Q: The target is a polymerase beta nucleotidyltransferase domain-containing protein from Acidithiobacillus, possibly just one domain of it, and the binder is a nanobody.

Target: MHIHGQTLGKALRSQAKAQAQSMRNQIREQLVPAVAQYLPIESVWVFGSVARNEPSTNSDADVLLMLAAEIDEKTVFRSIRKALRDADLSFSCDVIAWTPKGYADRSSSQIAFFTEIMKERILLWESTNNRQNQYAG

Starting nanobody: EVQLVESGGGLVQPGGSLRLSCVGSGRIVSKNGMGWYRQAPGQEPEFLARIMINGDTHYADSVKGRFTISRDLAKSTVYLQMDYLKPEDTAVYYCNAILLRSPREAWGQGTQVTVSS

Computed backbone of the complex, before any changes:
Amino acid sequence: MHIHGQTLGKALRSQAKAQAQSMRNQIREQLVPAVAQYLPIESVWVFGSVARNEPSTNSDADVLLMLAAEIDEKTVFRSIRKALRDADLSFSCDVIAWTPKGYADRSSSQIAFFTEIMKERILLWESTNNRQNQYAG
Amino acid sequence: EVQLVESGGGLVQPGGSLRLSCVGSGRIVSKNGMGWYRQAPGQEPEFLARIMINGDTHYADSVKGRFTISRDLAKSTVYLQMDYLKPEDTAVYYCNAILLRSPREAWGQGTQVTVSS
Repeated sequence: MHIHGQTLGKALRSQAKAQAQSMRNQIREQLVPAVAQYLPIESVWVFGSVARNEPSTNSDADVLLMLAAEIDEKTVFRSIRKALRDADLSFSCDVIAWTPKGYADRSSSQIAFFTEIMKERILLWESTNNRQNQYAG
Repeated sequence: EVQLVESGGGLVQPGGSLRLSCVGSGRIVSKNGMGWYRQAPGQEPEFLARIMINGDTHYADSVKGRFTISRDLAKSTVYLQMDYLKPEDTAVYYCNAILLRSPREAWGQGTQVTVSS
């Protein structure tokens, strides 16, 4: 009985991990290209339960966009909404976006929300090494 | 096959202007946001400008007001107009696209811009 409970617990954790990996793959393969058409992204990260491999059946994914330019919040919100519609994910995302100034300000203030995101976030996409892809051929 | 080819680089005096072109194969320019980056020797690549699929433009603060990104969809071409050039603008300039159906980036081979008296 006790062995059966541990076996069930491991199976449930394995299912949650597989779901988190599937959600991260969809974000990388579908959301990133969609966002890139509306916003100048530098990197895309996941945090929260998907980063911890702990999503429930109805979990939203928490996504952070690092932007390459200063962009007003209204334009950012409109662009994210369009990108989410275009990406057609099988789950909902909560997307936040930081401009370079927004990141710098939060990094200087070290508020708890910033610190928690930085601690748990997982990189899904980054533009900084794209010249190395050109040498692959 | 996705291909991007930059042209228009060269040697120019400080205060001068250049217009770079990036010709994209197929419908890459009309179907994707297009960007310009530069890299000087020993430095990290630097974002300059991007024109989004809807025509919105965004600029790095370092070039805002001096550089203008535009496109001609009929010619499958993206432009970077560079005015009031300074010696610190000396670099290899690259155009890029982030593909709609892939998280991969397409890059050109680059064009050299040298600003020197």

Where do they meet?

A: The site centres on the target's helix and loop from Val32 to Pro40, flanked by the Trp125 strand and the loop around Ala68. Numbering is sequential along each chain, not by an antibody scheme. All structures and outcomes here are computed, and none comes from an assay.

Q: With the starting nanobody as the reference, what does Arg50Tyr do?

A: Arg50, in CDR2, rests against the target's Pro40. The mutant is predicted to bind far worse, and no reliable bound arrangement emerges. A rigid ring may not fit where the flexible arginine lies.

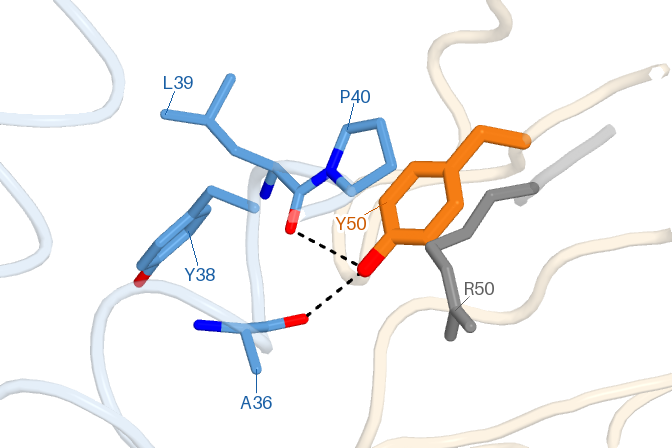
Arg50Tyr beside target Ala36 and Tyr38 to Pro40, with the old side chain gray, the new one orange and target residues blue. The close-ups each come from a single predicted structure, whose polar contacts are dashed; the text counts only contacts that most of the models share.

Q: What about Asn32Met, Arg50Lys, Arg101Leu and Glu105Lys together?

A: Asn32 and Arg101 graze the target's Gln37 and Pro33 respectively, Arg50 meets its Pro40, and Glu105 lies against its Trp125 and Ser127. Computed binding goes down sharply, leaving no dependable pose. Reversing the charge at 105 could be responsible, but so could the other substitutions.

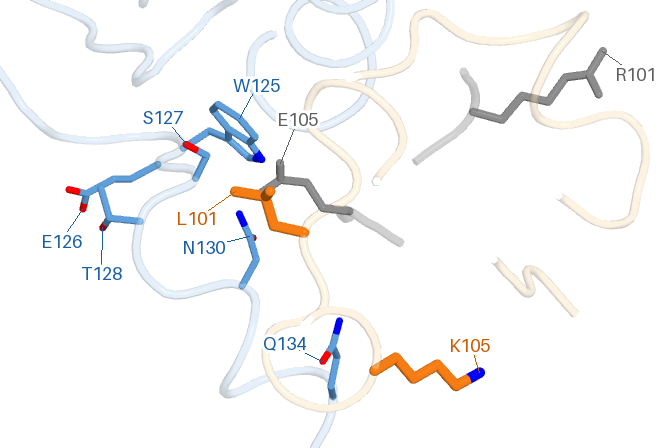
Glu105Lys and Arg101Leu, overlaid on the reference pose, with target Trp125 to Thr128.

Q: And Ser102Asn alone?

A: Ser102, in CDR3, only brushes the target's Pro33. The modelled interaction gets much weaker, and the nanobody's placement becomes uncertain. So slight a contact does not explain the loss.

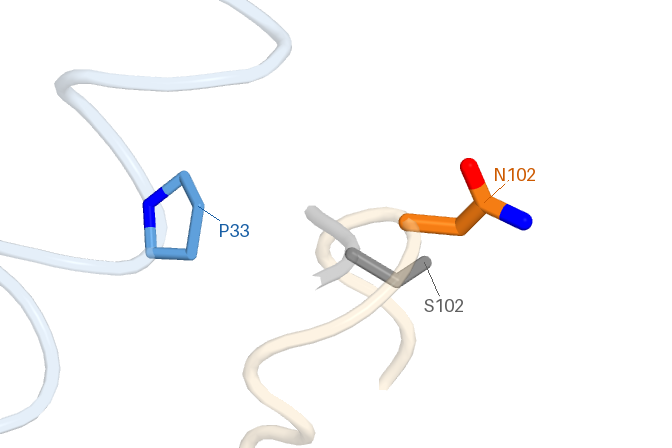
Ser102Asn beside target Pro33.

Q: How does the mutant with Asn32Leu, Met52Ile, His58Leu and Glu105Met fare?

A: In CDR2, Met52 covers the target's Gln37, Tyr38 and Leu39, and His58 its Pro40 and Ile71. Asn32 skims target Gln37, and Glu105 meets target Trp125 and Ser127. This mutant is predicted to bind far worse and has no trustworthy pose. The cause cannot be singled out, though extra hydrophobicity is apparently not enough.

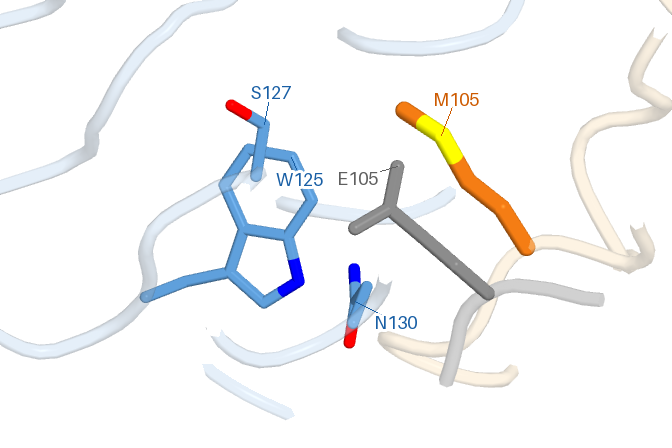
Glu105Met with target Trp125, Ser127 and Asn130.

Q: What happens with Gly33Phe, His58Gly, Tyr59Thr and Pro103Trp?

A: The backbones of Gly33 and Pro103 hydrogen-bond to the target's Gln37 and Trp125 respectively, and Pro103 also leans on its Arg28, Glu29 and Val32. His58 touches target Pro40 and Ile71, while Tyr59 just reaches target Ala69. Computed binding goes down steeply, with no convincing complex. Large rings at 33 and 103 may crowd places where the backbone comes close to the target.

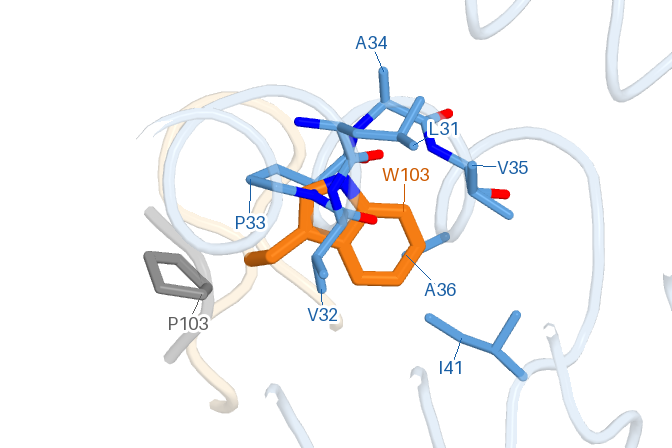
Pro103Trp, overlaid on the reference pose, with target Leu31 to Ala36.

Q: What does Leu100Ala do?

A: Leu100, in CDR3, sits against the target's Gln37. The mutant is predicted to bind far better and becomes the reference. Alanine keeps that contact, and the binder's Asp61 now lies near the like-charged target Glu70, which should not help. The contacts do not explain the gain, but a smaller side chain may let the loop settle more easily against the helix.

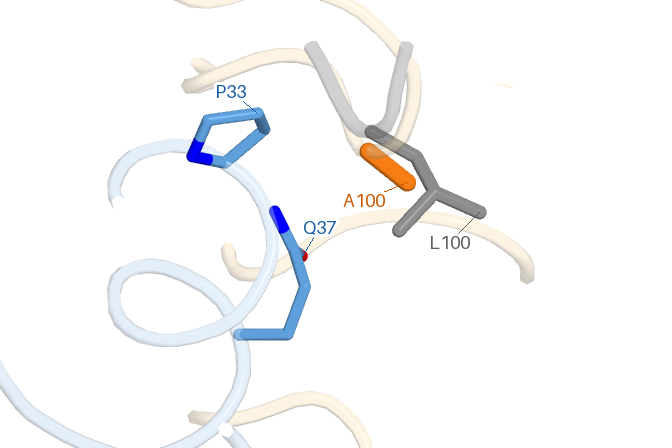
Leu100Ala with target Pro33 and Gln37.

Q: On that background, what about His58Glu, Tyr59Ile, Ser102Tyr and Glu105Leu?

A: In this reference, Glu105 lies against the target's Trp125 and hydrogen-bonds to its Ser127 and the backbone of its Thr128. His58 meets target Pro40 and Ile71, while Tyr59 and Ser102 graze target Ala69 and Pro33. The modelled interaction gets far weaker, and the pose is unresolved. Leucine cannot make glutamate's side-chain hydrogen bonds, which is one plausible contributor.

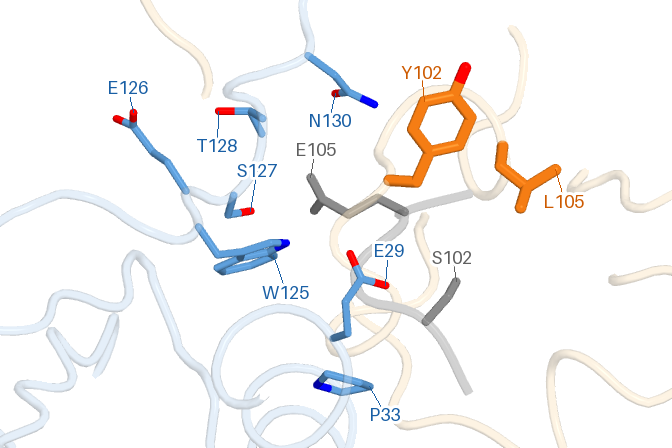
Glu105Leu and Ser102Tyr, overlaid on the reference pose, with target Pro33 and Trp125 to Thr128.

Q: And Lys31Arg, Asn32Asp, Ile53Arg and Ile98Leu?

A: All four sit near the target's Gln37. Lys31 and Asn32 hardly reach it, whereas both isoleucines hydrogen-bond to it through their backbones. Ile53 also contacts target Tyr38, and Ile98 target Ala36 and Trp125. Computed binding goes down a long way. Arg53 keeps its backbone bond but loses Tyr38, while Leu98 keeps its packing but loses the bond to Gln37. Either loss could matter, and the separation of binder Asp61 from target Glu70 does not compensate.

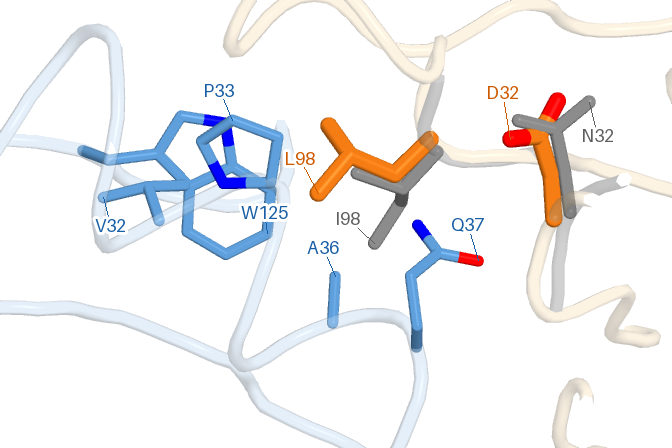
Ile98Leu and Asn32Asp with target Ala36, Gln37 and Trp125.

Q: What comes of Gly33Ser?

A: Gly33, in CDR1, offers only its backbone hydrogen bond to the target's Gln37. The modelled interaction gets stronger, so Ser33 joins Ala100 in the reference. Serine preserves that bond, nestles against Gln37 and hydrogen-bonds to the backbone of target Ala36. A small hydroxyl probably suits this close approach. Elsewhere, the binder's Met52 gains target Pro40, its Pro45 gains target Asn130, and its Tyr37 trades a hydrogen bond to target Ser127 for contact with Asn129.

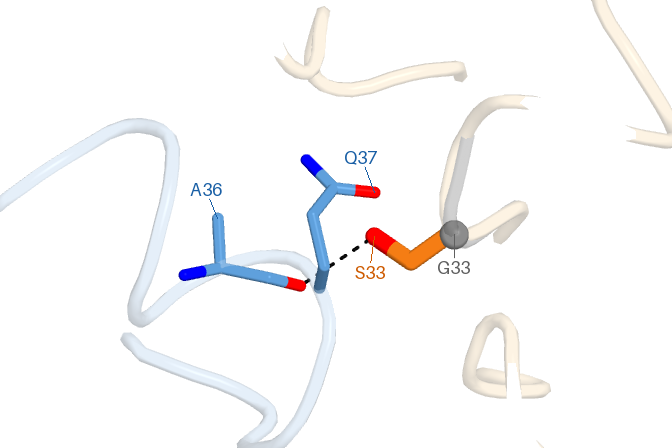
Gly33Ser with target Ala36 and Gln37.

Q: How about Pro103Ala?

A: Pro103 lies on the target's Arg28, Glu29 and Val32, with a backbone bond to its Trp125. Computed binding is about the same, and the reference keeps proline. Alanine holds the bond and rests on target Val32, Pro33 and Trp125, while binder Pro45 loses target Asn130. This looks like an even exchange of contacts.

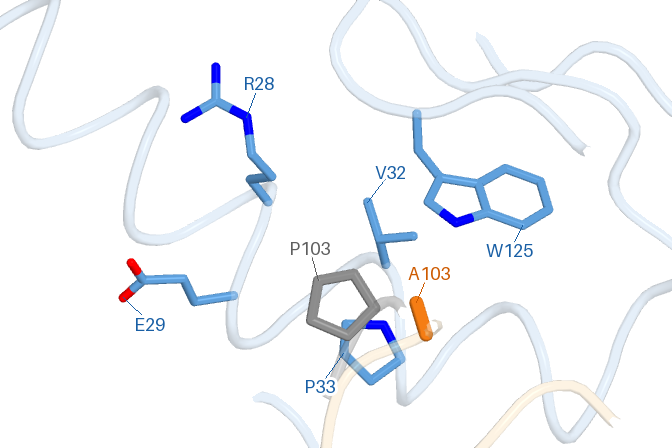
Pro103Ala with target Arg28, Glu29, Val32, Pro33 and Trp125.

Q: And Ile53Ala?

A: Ile53 pairs backbone to backbone with the target's Gln37 and packs against both it and Tyr38. The mutant is predicted to bind worse. Alanine scarcely reaches Gln37, and the binder's Tyr37, Pro45 and Glu105 lose contacts along target Thr128 to Asn130. The larger side chain probably helps hold the backbone in position to bond.

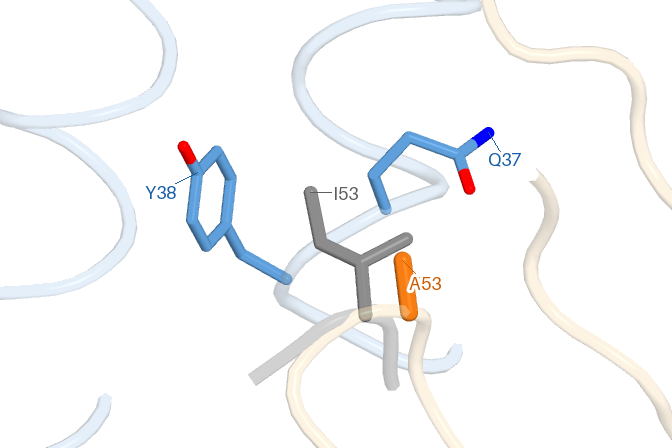
Ile53Ala with target Gln37 and Tyr38.

Q: What do Val29Ile, Asn54Asp, Arg101Ser and Pro103Ala do together?

A: Val29 and Asn54 have no lasting target contact. Arg101 brushes the target's Pro33, and Pro103 has the helix and Trp125 contacts already described. Computed binding goes up, and all four enter the reference. Asp54 lies against target Tyr38 and forms a salt bridge with target Lys82. Ile29 stays clear, Ser101 remains marginal, and Ala103 sits as it does alone. Binder Tyr94 gains packing with target Arg131, while Met52 loses target Pro40. The salt bridge is an attractive explanation, but no mutant isolates it.

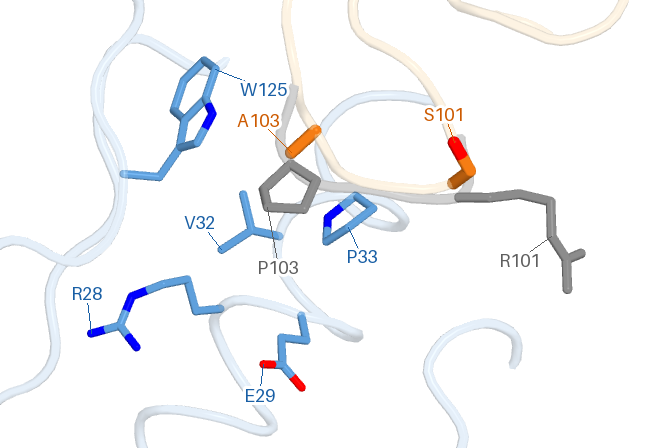
Pro103Ala and Arg101Ser with target Val32, Pro33 and Trp125.

Q: What about Met52Tyr, Tyr59Phe, Ile98Leu and Ala103Phe?

A: Met52 spans the target's Gln37 to Leu39, and Tyr59 skims its Ala69. Ile98 engages its Ala36, Gln37 and Trp125, and Ala103 its Val32, Pro33 and Trp125. The modelled interaction gets much weaker, with no credible placement. Rings may overfill 52 and 103, although Ile98Leu, shared with an earlier weakened mutant, is also suspect.

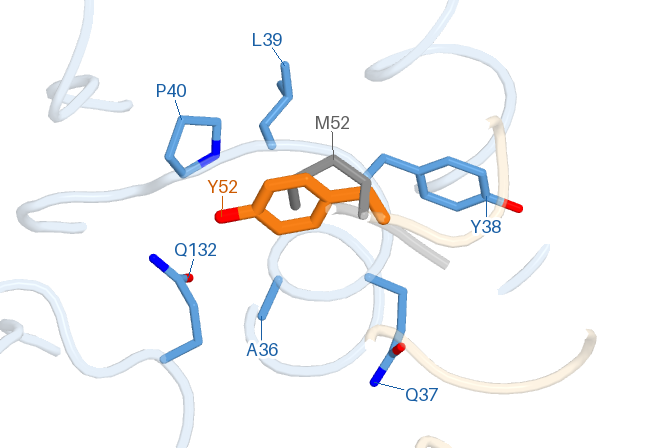
Met52Tyr with target Ala36 to Pro40.

Q: What does Ser102Asp do?

A: Ser102 still lightly touches the target's Pro33. Predicted binding is essentially unchanged, so serine stays. Aspartate makes the same glancing contact, and binder Tyr94 loses its packing with target Arg131. Size alone thus seems unlikely to explain the result for the similarly sized asparagine, though that mutant has a different background.

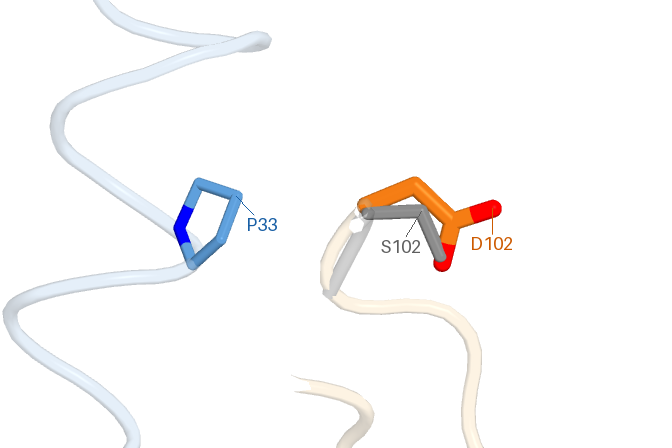
Ser102Asp beside target Pro33.

Q: And Ser33Trp, Tyr59Phe, Leu99Phe and Ser101Thr?

A: Ser33 hydrogen-bonds to the target's Ala36 and Gln37. The others only graze the target: Tyr59 at Ala69, Leu99 at Pro33 and Gln37, and Ser101 at Pro33. This mutant is predicted to bind far worse, without a reliable pose. Tryptophan removes the hydroxyl and probably crowds the helix, as phenylalanine may, but neither appears as a lone substitution.

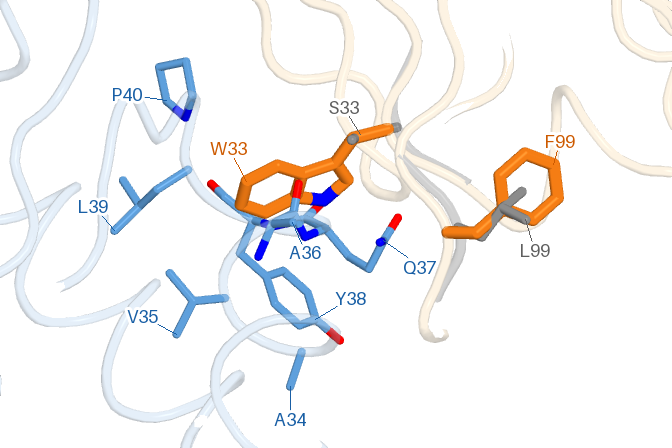
Ser33Trp and Leu99Phe, overlaid on the reference pose, with target Ala34 to Pro40.

Q: Which design comes out best overall?

A: The one carrying Val29Ile, Gly33Ser, Asn54Asp, Leu100Ala, Arg101Ser and Pro103Ala. It is predicted to bind far better than the start, and its interface is modelled with confidence.

Final nanobody: EVQLVESGGGLVQPGGSLRLSCVGSGRIISKNSMGWYRQAPGQEPEFLARIMIDGDTHYADSVKGRFTISRDLAKSTVYLQMDYLKPEDTAVYYCNAILASSAREAWGQGTQVTVSS

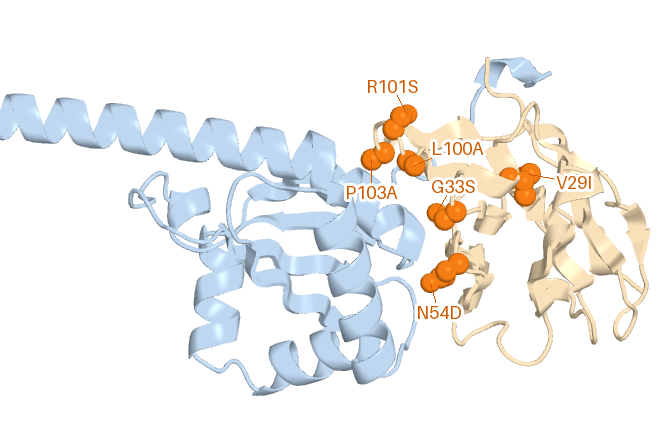
The whole final complex, with the target pale blue, the binder pale orange and side chains that differ from the start as orange spheres.

Q: So what does this target want from a binder?

A: The predictions favor a close fit around the target's Gln37, with backbone hydrogen bonds from binder positions 33, 53 and 98. Single substitutions support alanine over leucine at 100, serine over glycine at 33, isoleucine over alanine at 53, and arginine over tyrosine at 50. Position 103 accepts proline or alanine.

With less certainty, they favor aspartate at 54 facing target Lys82, the packing of binder Met52, His58 and Ile98, and a glutamate at 105 bonding to target Ser127 and Thr128. They argue against shrinking Ile53 or putting tyrosine at 50, and, from combined mutants only, against replacing Glu105 or placing bulky aromatic rings at 33, 52 and 103.